# Swaps in a minibinder against a GNAT family N-acetyltransferase

Target, a GNAT family N-acetyltransferase from Glutamicibacter: MNGTGNELAIERIDVQHEAAVQQLFQSNREYCVRVTGAPATADAAFKALSELPPGVDAQNKIDLGLWEGSELAVFADLILGWPHADTAHIGLLMVSTSAKSRGYGRRMHEEVLNLVAKHPQITRLRISIVQSNADLAEGFWQRMGYRNTGESFAYTAGTVQSTAHIWMRPVGRSTGAQGERSL

Starting binder: MTAREKQLEEYKELKKLAKSYGLNVKIYTDSDGSLKVKFSKEKFKKLTEEQKERIWDFLPVNFPI

Predicted structure:
Amino acid sequence: MNGTGNELAIERIDVQHEAAVQQLFQSNREYCVRVTGAPATADAAFKALSELPPGVDAQNKIDLGLWEGSELAVFADLILGWPHADTAHIGLLMVSTSAKSRGYGRRMHEEVLNLVAKHPQITRLRISIVQSNADLAEGFWQRMGYRNTGESFAYTAGTVQSTAHIWMRPVGRSTGAQGERSL
Amino acid sequence: MTAREKQLEEYKELKKLAKSYGLNVKIYTDSDGSLKVKFSKEKFKKLTEEQKERIWDFLPVNFPI
Repeated sequence: MNGTGNELAIERIDVQHEAAVQQLFQSNREYCVRVTGAPATADAAFKALSELPPGVDAQNKIDLGLWEGSELAVFADLILGWPHADTAHIGLLMVSTSAKSRGYGRRMHEEVLNLVAKHPQITRLRISIVQSNADLAEGFWQRMGYRNTGESFAYTAGTVQSTAHIWMRPVGRSTGAQGERSL
Repeated sequence: MTAREKQLEEYKELKKLAKSYGLNVKIYTDSDGSLKVKFSKEKFKKLTEEQKERIWDFLPVNFPI
């Protein structure tokens, strides 16, 4: 079977995969500088794999890794039912710099959509784009169907003080009242 | 007003709201300098879903895109 060692696989990950996630954060230096003011801290991966919004059950946190062979190419963090019961929040979707421009971000987002579809109470996906990273992030998320809601939060992390803007899209399980203009 | 000052003001309003539900919220600075909140998970679970969502509406994400 040719190429078996280089097949793509998407699977749940957790703190046991900390080293691979840390390498992913370290490869994404520009993102880290834009959102915190510094390269990834030594605990960046641990925080991404373990942190929840206050009061959220750990069972609602779902972390996914897309593996190309033994290399972690994409990390995605998903929180179900937050901040509202009908909402799934994507905390992060990070593509390794060595794997960019291969459609892996879209592939991971498709997996998130498939996963969320198993939860019929979830009707919306939610992200937060910080203004200090907006010019790099917005294009991808617009192409994934997200739109700025006009809601925002004051944002601080490390030396960065900015604004985080809330974007949303429907899961696609609504009653069809949203205008069926898709192909 | 800086983003940190705005965030602190918002967290003080959260603290007032949560106290009206019987929940004490603590505001603290994380090791990376981020302003964060914490509260009793056990007491939070006893809130109604509406009360929980009102509290959650104050909370930004820790990892924006």

All structures and binding changes here are computed predictions, not laboratory measurements.

## Binder helices 2 and 3

Problem 1. How does K41H, in helix 2, compare with the parent, the best design so far?

Solution. Predicted affinity is essentially unchanged, and the parent stays. Lysine hydrogen-bonds to the backbone of target V56, while the shorter histidine rests against target G55. Either contact seems to serve.

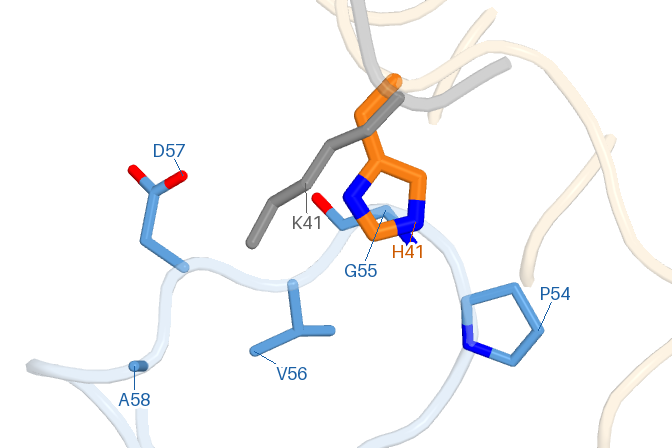
K41H near target G55, V56 and D57, with the old side chain gray, the new one orange and target residues blue. Only one of the repeated predictions is pictured each time, with dashes for its possible hydrogen bonds; the text goes by what most predictions agree on, which may be fewer bonds.

Problem 2. What does W56F do in helix 3?

Solution. Predicted binding is weaker, so the swap is dropped. Phenylalanine still lies against target G55, V56, W82 and P83, but lacks the ring NH that bonds to the backbone of target P54. Binder I65 also loses its contact with target I127 and its backbone bonds to target S128 and V130. The missing donor may matter, though the link to those distant losses is unclear.

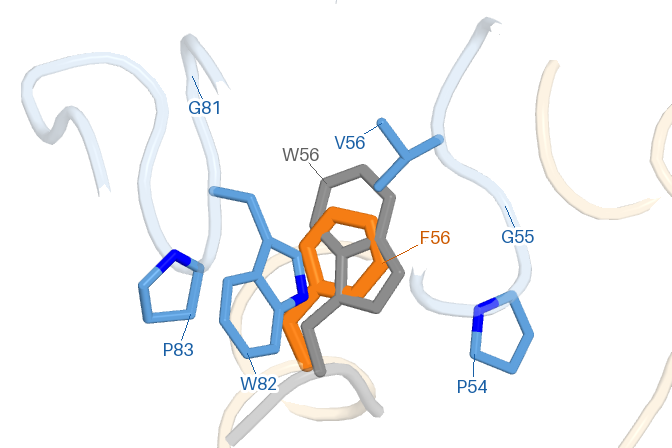
W56F among target P54, G55, V56, W82 and P83.

Problem 3. What follows from E49Q, also in helix 3?

Solution. Predicted affinity increases, and E49Q enters the parent. Glutamate has no lasting target contact, and glutamine only grazes target A85. Elsewhere, binder D57 settles against target H84, and binder I65 against target I129. Removing a negative charge may help, but the local contacts explain little.

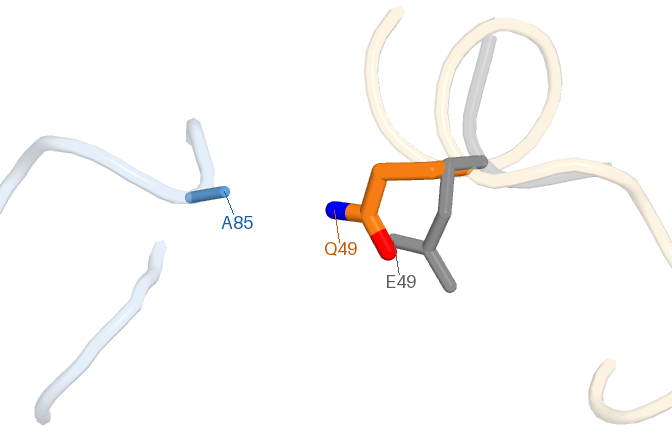
E49Q beside target A85.

## The binder's C-terminal loop and helix 3

Problem 4. How does F63E, in the C-terminal loop, fare?

Solution. Predicted affinity holds level, and the parent is kept. Phenylalanine packs against target F25, K47 and A48, whereas glutamate merely brushes target Y31, G91, S128 and V130. The binder shifts, N62 loses its hydrogen bond to target E51, and P64 lets go of target Y31 and V35. The contacts do not explain why this costs so little.

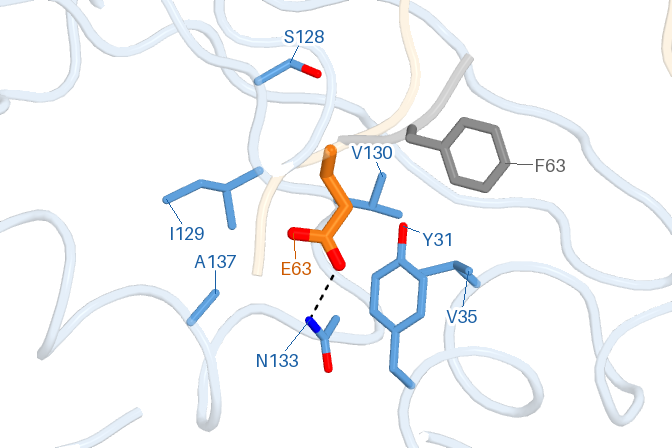
F63E near target Y31, S128 and V130, with the old binder laid onto the new pose.

Problem 5. What happens with W56N in helix 3?

Solution. The design performs like the parent in silico and is not adopted. Asparagine gives up target G55 and V56, keeps target W82 and P83, and bonds to the backbone of target P83 instead of P54. Binder K41 picks up target G55, V56 and D57, while binder E53 loses its hydrogen bond to target H84. Set beside W56F, this suggests that a hydrogen-bond donor matters more here than a large ring.

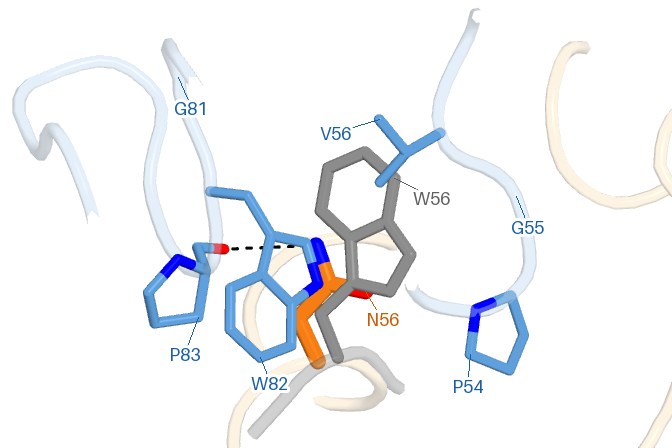
W56N near target P54, W82 and P83.

Problem 6. What is the effect of V61P in the C-terminal loop?

Solution. The swap is expected to enhance affinity and joins E49Q in the parent. Valine touches target W82 and H89; proline sits against target H89 and S128. Binder W56 loses contact with target G55. Proline restricts the backbone and may hold the loop in a shape suited to these target strands.

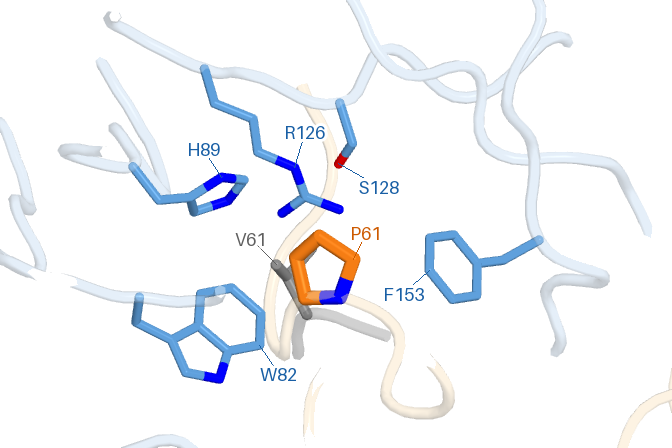
V61P beside target W82, H89 and S128.

Problem 7. How does W56N behave with P61 in place?

Solution. Predicted binding is again about the same, so W56 stays. Asparagine bonds to the backbone of target P83 and packs against target W82 and P83, while binder K41 reaches target G55. The repeat supports the idea that a small donor can stand in for tryptophan.

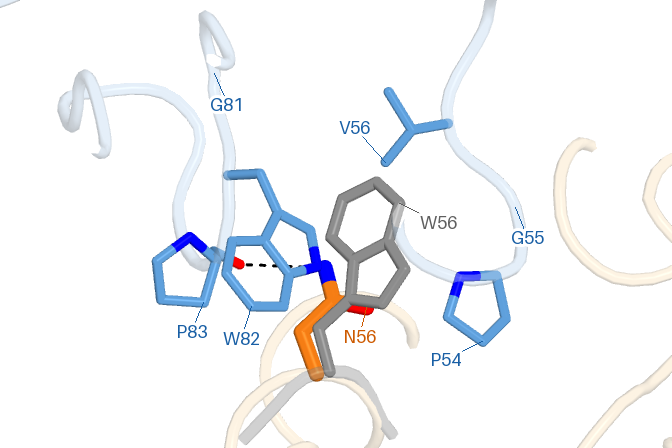
W56N among target P54, V56, W82 and P83.

Problem 8. What does P64L do near the C-terminus?

Solution. There is no clear predicted change, and proline is retained. Proline packs against target V35, V130 and Y155, with a backbone hydrogen bond to target Y31. Leucine only skims target G91 and L92. Binder P61 trades target H89 for A164, and binder I65 leaves target I127. The tail appears to have another workable arrangement.

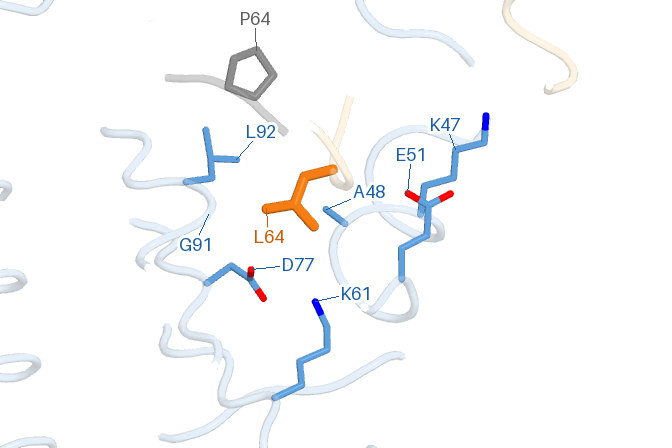
P64L near target G91 and L92, with the old binder laid onto the new pose.

Problem 9. What comes of the loop swaps S31P/P60T/N62M/P64W?

Solution. The predicted loss is large, and all are discarded. P31 loses serine's faint contact with target K47. T60 keeps target F153 and hydrogen-bonds to target R126. M62 exchanges a bond to the backbone of target L52 for contact with target A157. W64 makes backbone bonds to target Y31 and G91 but abandons target V35, V130 and Y155. Binder P61 also leaves target H89 and S128. The loop probably sits less snugly, though no single swap can be blamed.

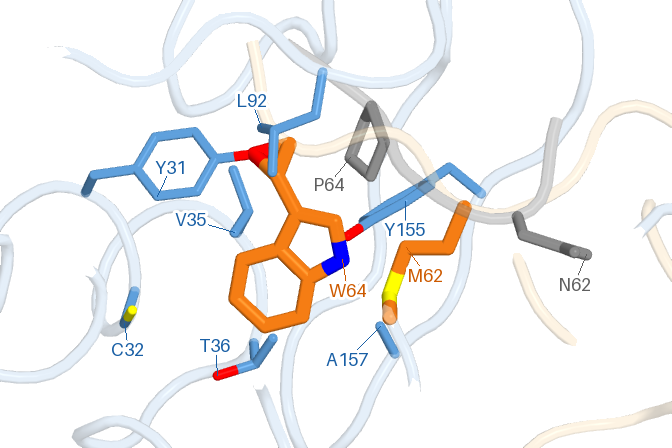
P64W and N62M near target Y31, V35, Y155 and A157.

## Binder strand 2, the helices and the loops

Problem 10. How does D32W/S34N/F44S/F63L, spanning two loops, strand 2 and helix 2, compare?

Solution. It underperforms in silico and is set aside. W32 packs against and hydrogen-bonds to target D43, where aspartate only grazed target K47 and G158. N34, like serine, stays loosely near target T156. S44 loses most of phenylalanine's contact with target G55, and L63 keeps target A48 while trading K47 for L92. Binder K36 gains a salt bridge to target E51. Thinner cover over target G55 may hurt, but the swaps cannot be separated.

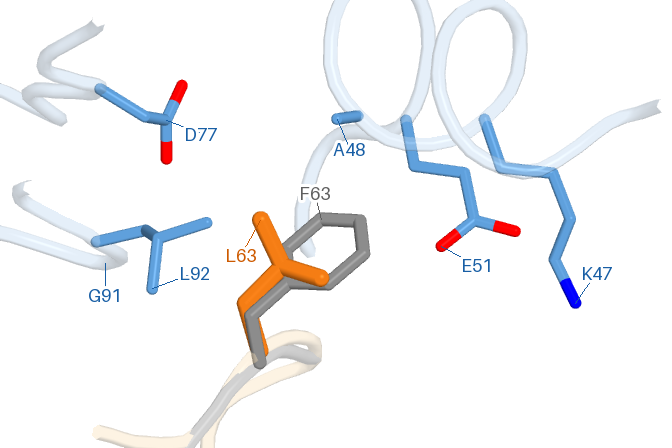
F63L near target K47, A48 and L92.

Problem 11. What does V37A do in strand 2?

Solution. Predicted affinity barely moves, leaving the parent as it is. Both side chains make only slight contact with target P54, so valine's extra methyl groups probably add little. A new hydrogen bond from binder S31 to target D43 brings no evident benefit.

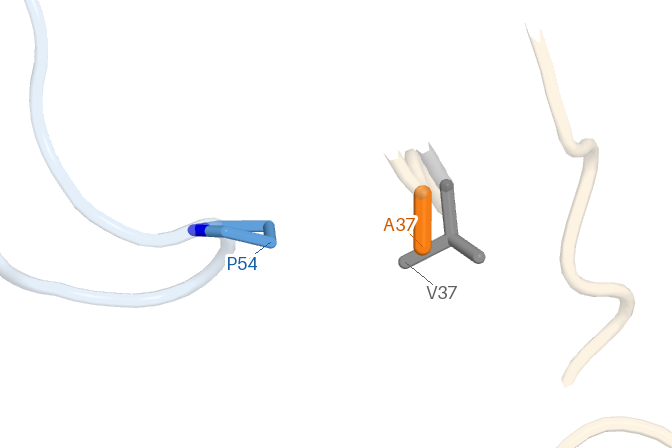
V37A beside target P54.

Problem 12. What results from Q7L/F39H/L59W/P60M, in helix 1 and two loops?

Solution. Predicted affinity decreases sharply, and the set is rejected. W59 spreads from leucine's place at target P54 onto target E51, L52, P53, I79, W82 and H89. M60 adds target W82 to F153. H39 bonds to the backbone of target G55 but loses phenylalanine's packing there and at target P54. The binder shifts: L7 meets target F46 and E51, forfeiting glutamine's hydrogen bond to target T156, and A3 leaves target Q161. Added bulk may displace the binder, although no swap is tested alone.

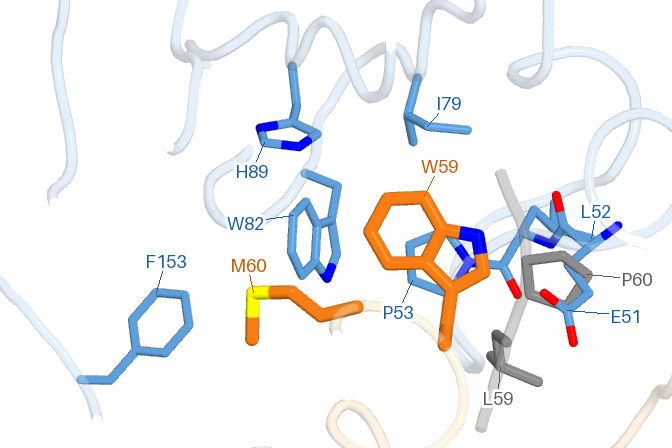
L59W and P60M near target E51, W82, H89 and F153, with the old binder laid onto the new pose.

Problem 13. What is the effect of F58Y in helix 3?

Solution. The swap is neutral in silico and is not carried forward. Either ring only brushes target F153, and the added hydroxyl finds no steady target partner.

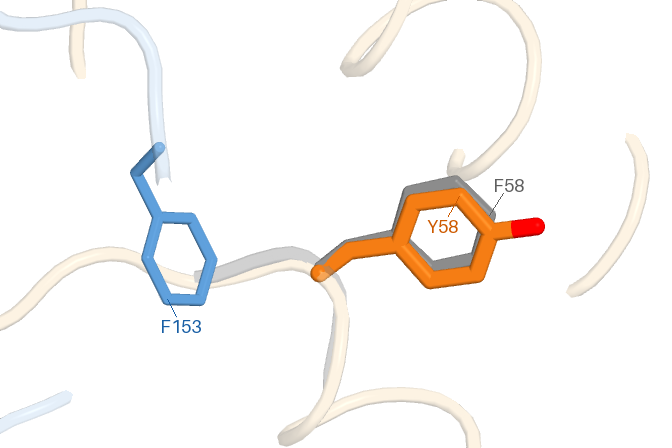
F58Y beside target F153.

Problem 14. How does K36R fare in strand 2?

Solution. Predicted binding is comparable, so lysine remains. Arginine turns a faint contact with target E51 into a salt bridge. Such pairs compete with water, which may explain the lack of benefit.

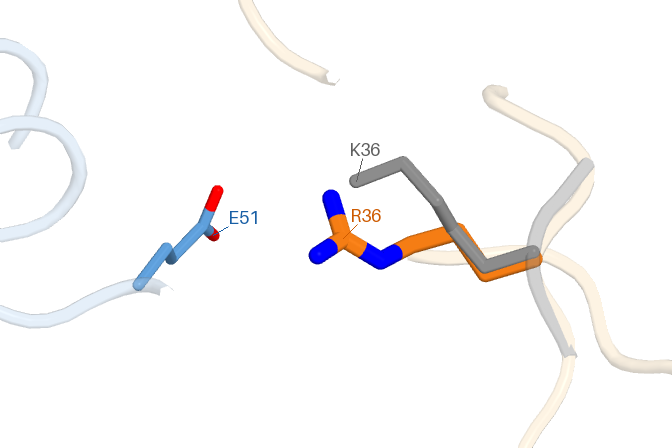
K36R facing target E51.

Problem 15. What does T2A/K36E/F58W/P64V, spread along the binder, do?

Solution. No predicted gain or loss emerges, and the parent stands. A2 and W58 keep their predecessors' light contacts with target Q161 and F153, respectively. E36 drops contact with target E51, again suggesting that this charge pair matters little. V64 preserves proline's backbone bond to target Y31 and its packing against target V35, V130 and Y155, so another compact nonpolar residue seems to fit.

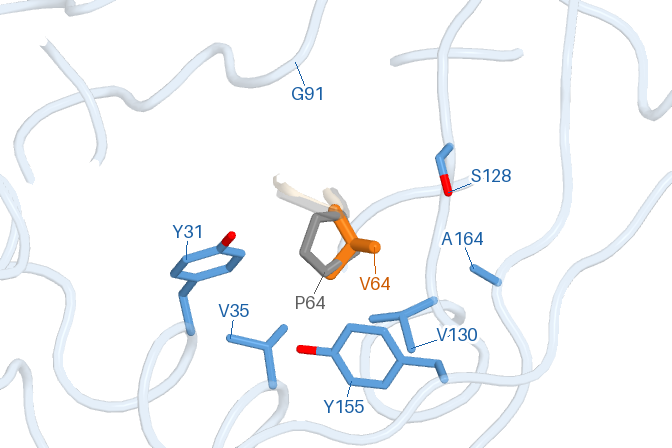
P64V among target Y31, V35, V130 and Y155.

Problem 16. What follows from V37A/W56N/N62L/F63R, in strand 2, helix 3 and the C-terminal loop?

Solution. The design outperforms the parent in silico, and all four swaps are carried forward. A37 remains lightly against target P54, and N56 again moves the backbone bond from target P54 to P83. L62 replaces a bond to the backbone of target L52 with packing against target E51, L52 and P53. R63 leaves target K47 and A48 for F25 and L92, where its hydrocarbon stem may suit the nonpolar surface. Binder R4 and Q7 gain contacts with target T156. V37A and W56N are each neutral alone, which points toward N62L, F63R or the combination without singling out a cause.

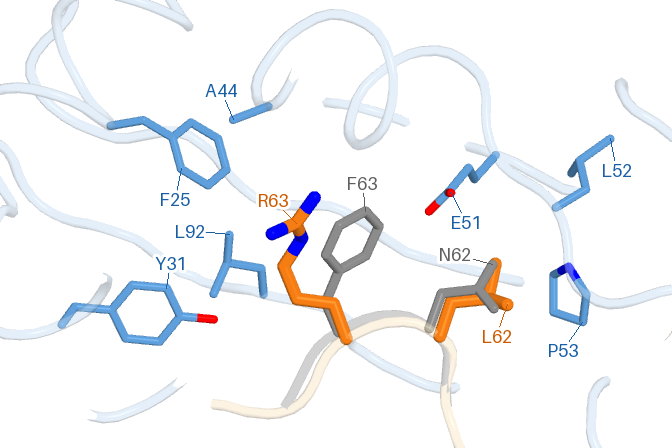
F63R and N62L near target F25, E51, L52, P53 and L92.

## Binder helix 1 and the loop before helix 2

Problem 17. What does S40N do in the loop before helix 2?

Solution. Predicted affinity stays much the same, and serine is kept. Neither residue has a persistent target contact. Binder Q7 loses its packing against target T156 at no apparent cost.

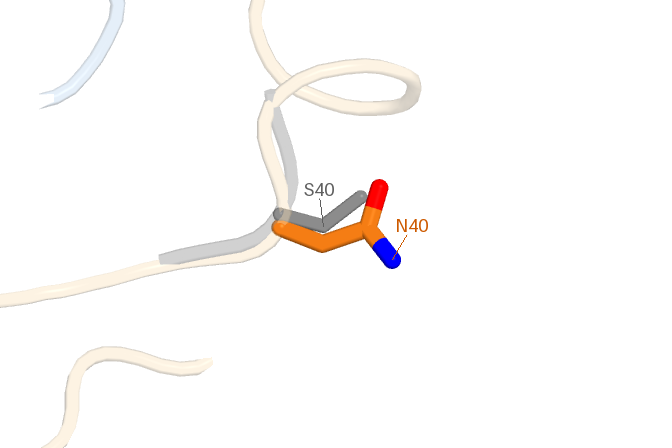
S40N, with no target residue close enough to be drawn.

Problem 18. How does E10S fare in helix 1?

Solution. Predicted binding matches the parent's, which is retained. The shorter serine loses glutamate's hydrogen bond to the backbone of target A154, and binder R4 releases target T156. Binder K6 now rests against target A154, perhaps compensating.

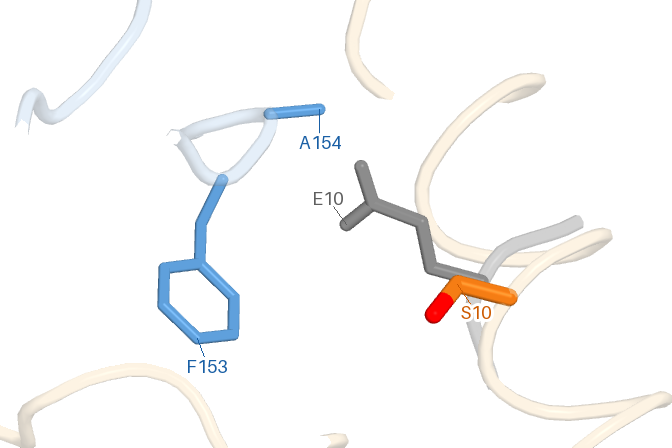
E10S near target F153 and A154.

## The whole interface

The best design comes from step 16 and carries V37A/E49Q/W56N/V61P/N62L/F63R. Its interface is confidently modelled, and its predicted binding is far stronger than that of the starting binder.

Final binder: MTAREKQLEEYKELKKLAKSYGLNVKIYTDSDGSLKAKFSKEKFKKLTQEQKERINDFLPPLRPI

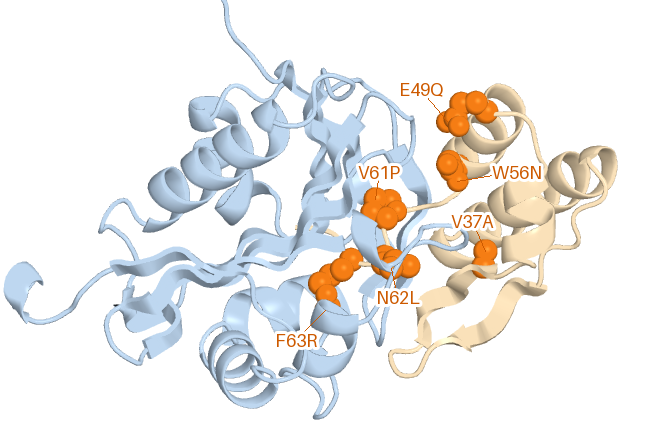
The final complex, with the target pale blue, the binder pale orange and side chains that differ from the start as orange spheres.

The predictions favor a binder whose C-terminal loop fits closely against the target's strands and adjoining helices. Proline at binder position 61, against target H89, S128 and F153, is the clearest case. A compact nonpolar residue at 64 fills the space by target V35, V130 and Y155. Binder I65, never varied, packs against target L92, I127 and W141 and pairs its backbone with target S128 and V130. L62 over target E51 to P53 and R63 by target F25 and L92 are supported only as part of a group.

In helix 3, the predictions favor a hydrogen-bond donor at 56, tryptophan or asparagine, beside target W82 and P83, and glutamine over glutamate at 49. Binder F39, F44 and L59 cover target P54 and G55, while helix 1 meets target A154, T156 and Q161. Binder positions 10, 36, 37, 40, 41 and 58 tolerate the swaps tried.

The predictions argue against phenylalanine at 56. Tryptophan at 59 or 64 and serine at 44 also call for caution, although each appears only within a group that weakens predicted binding.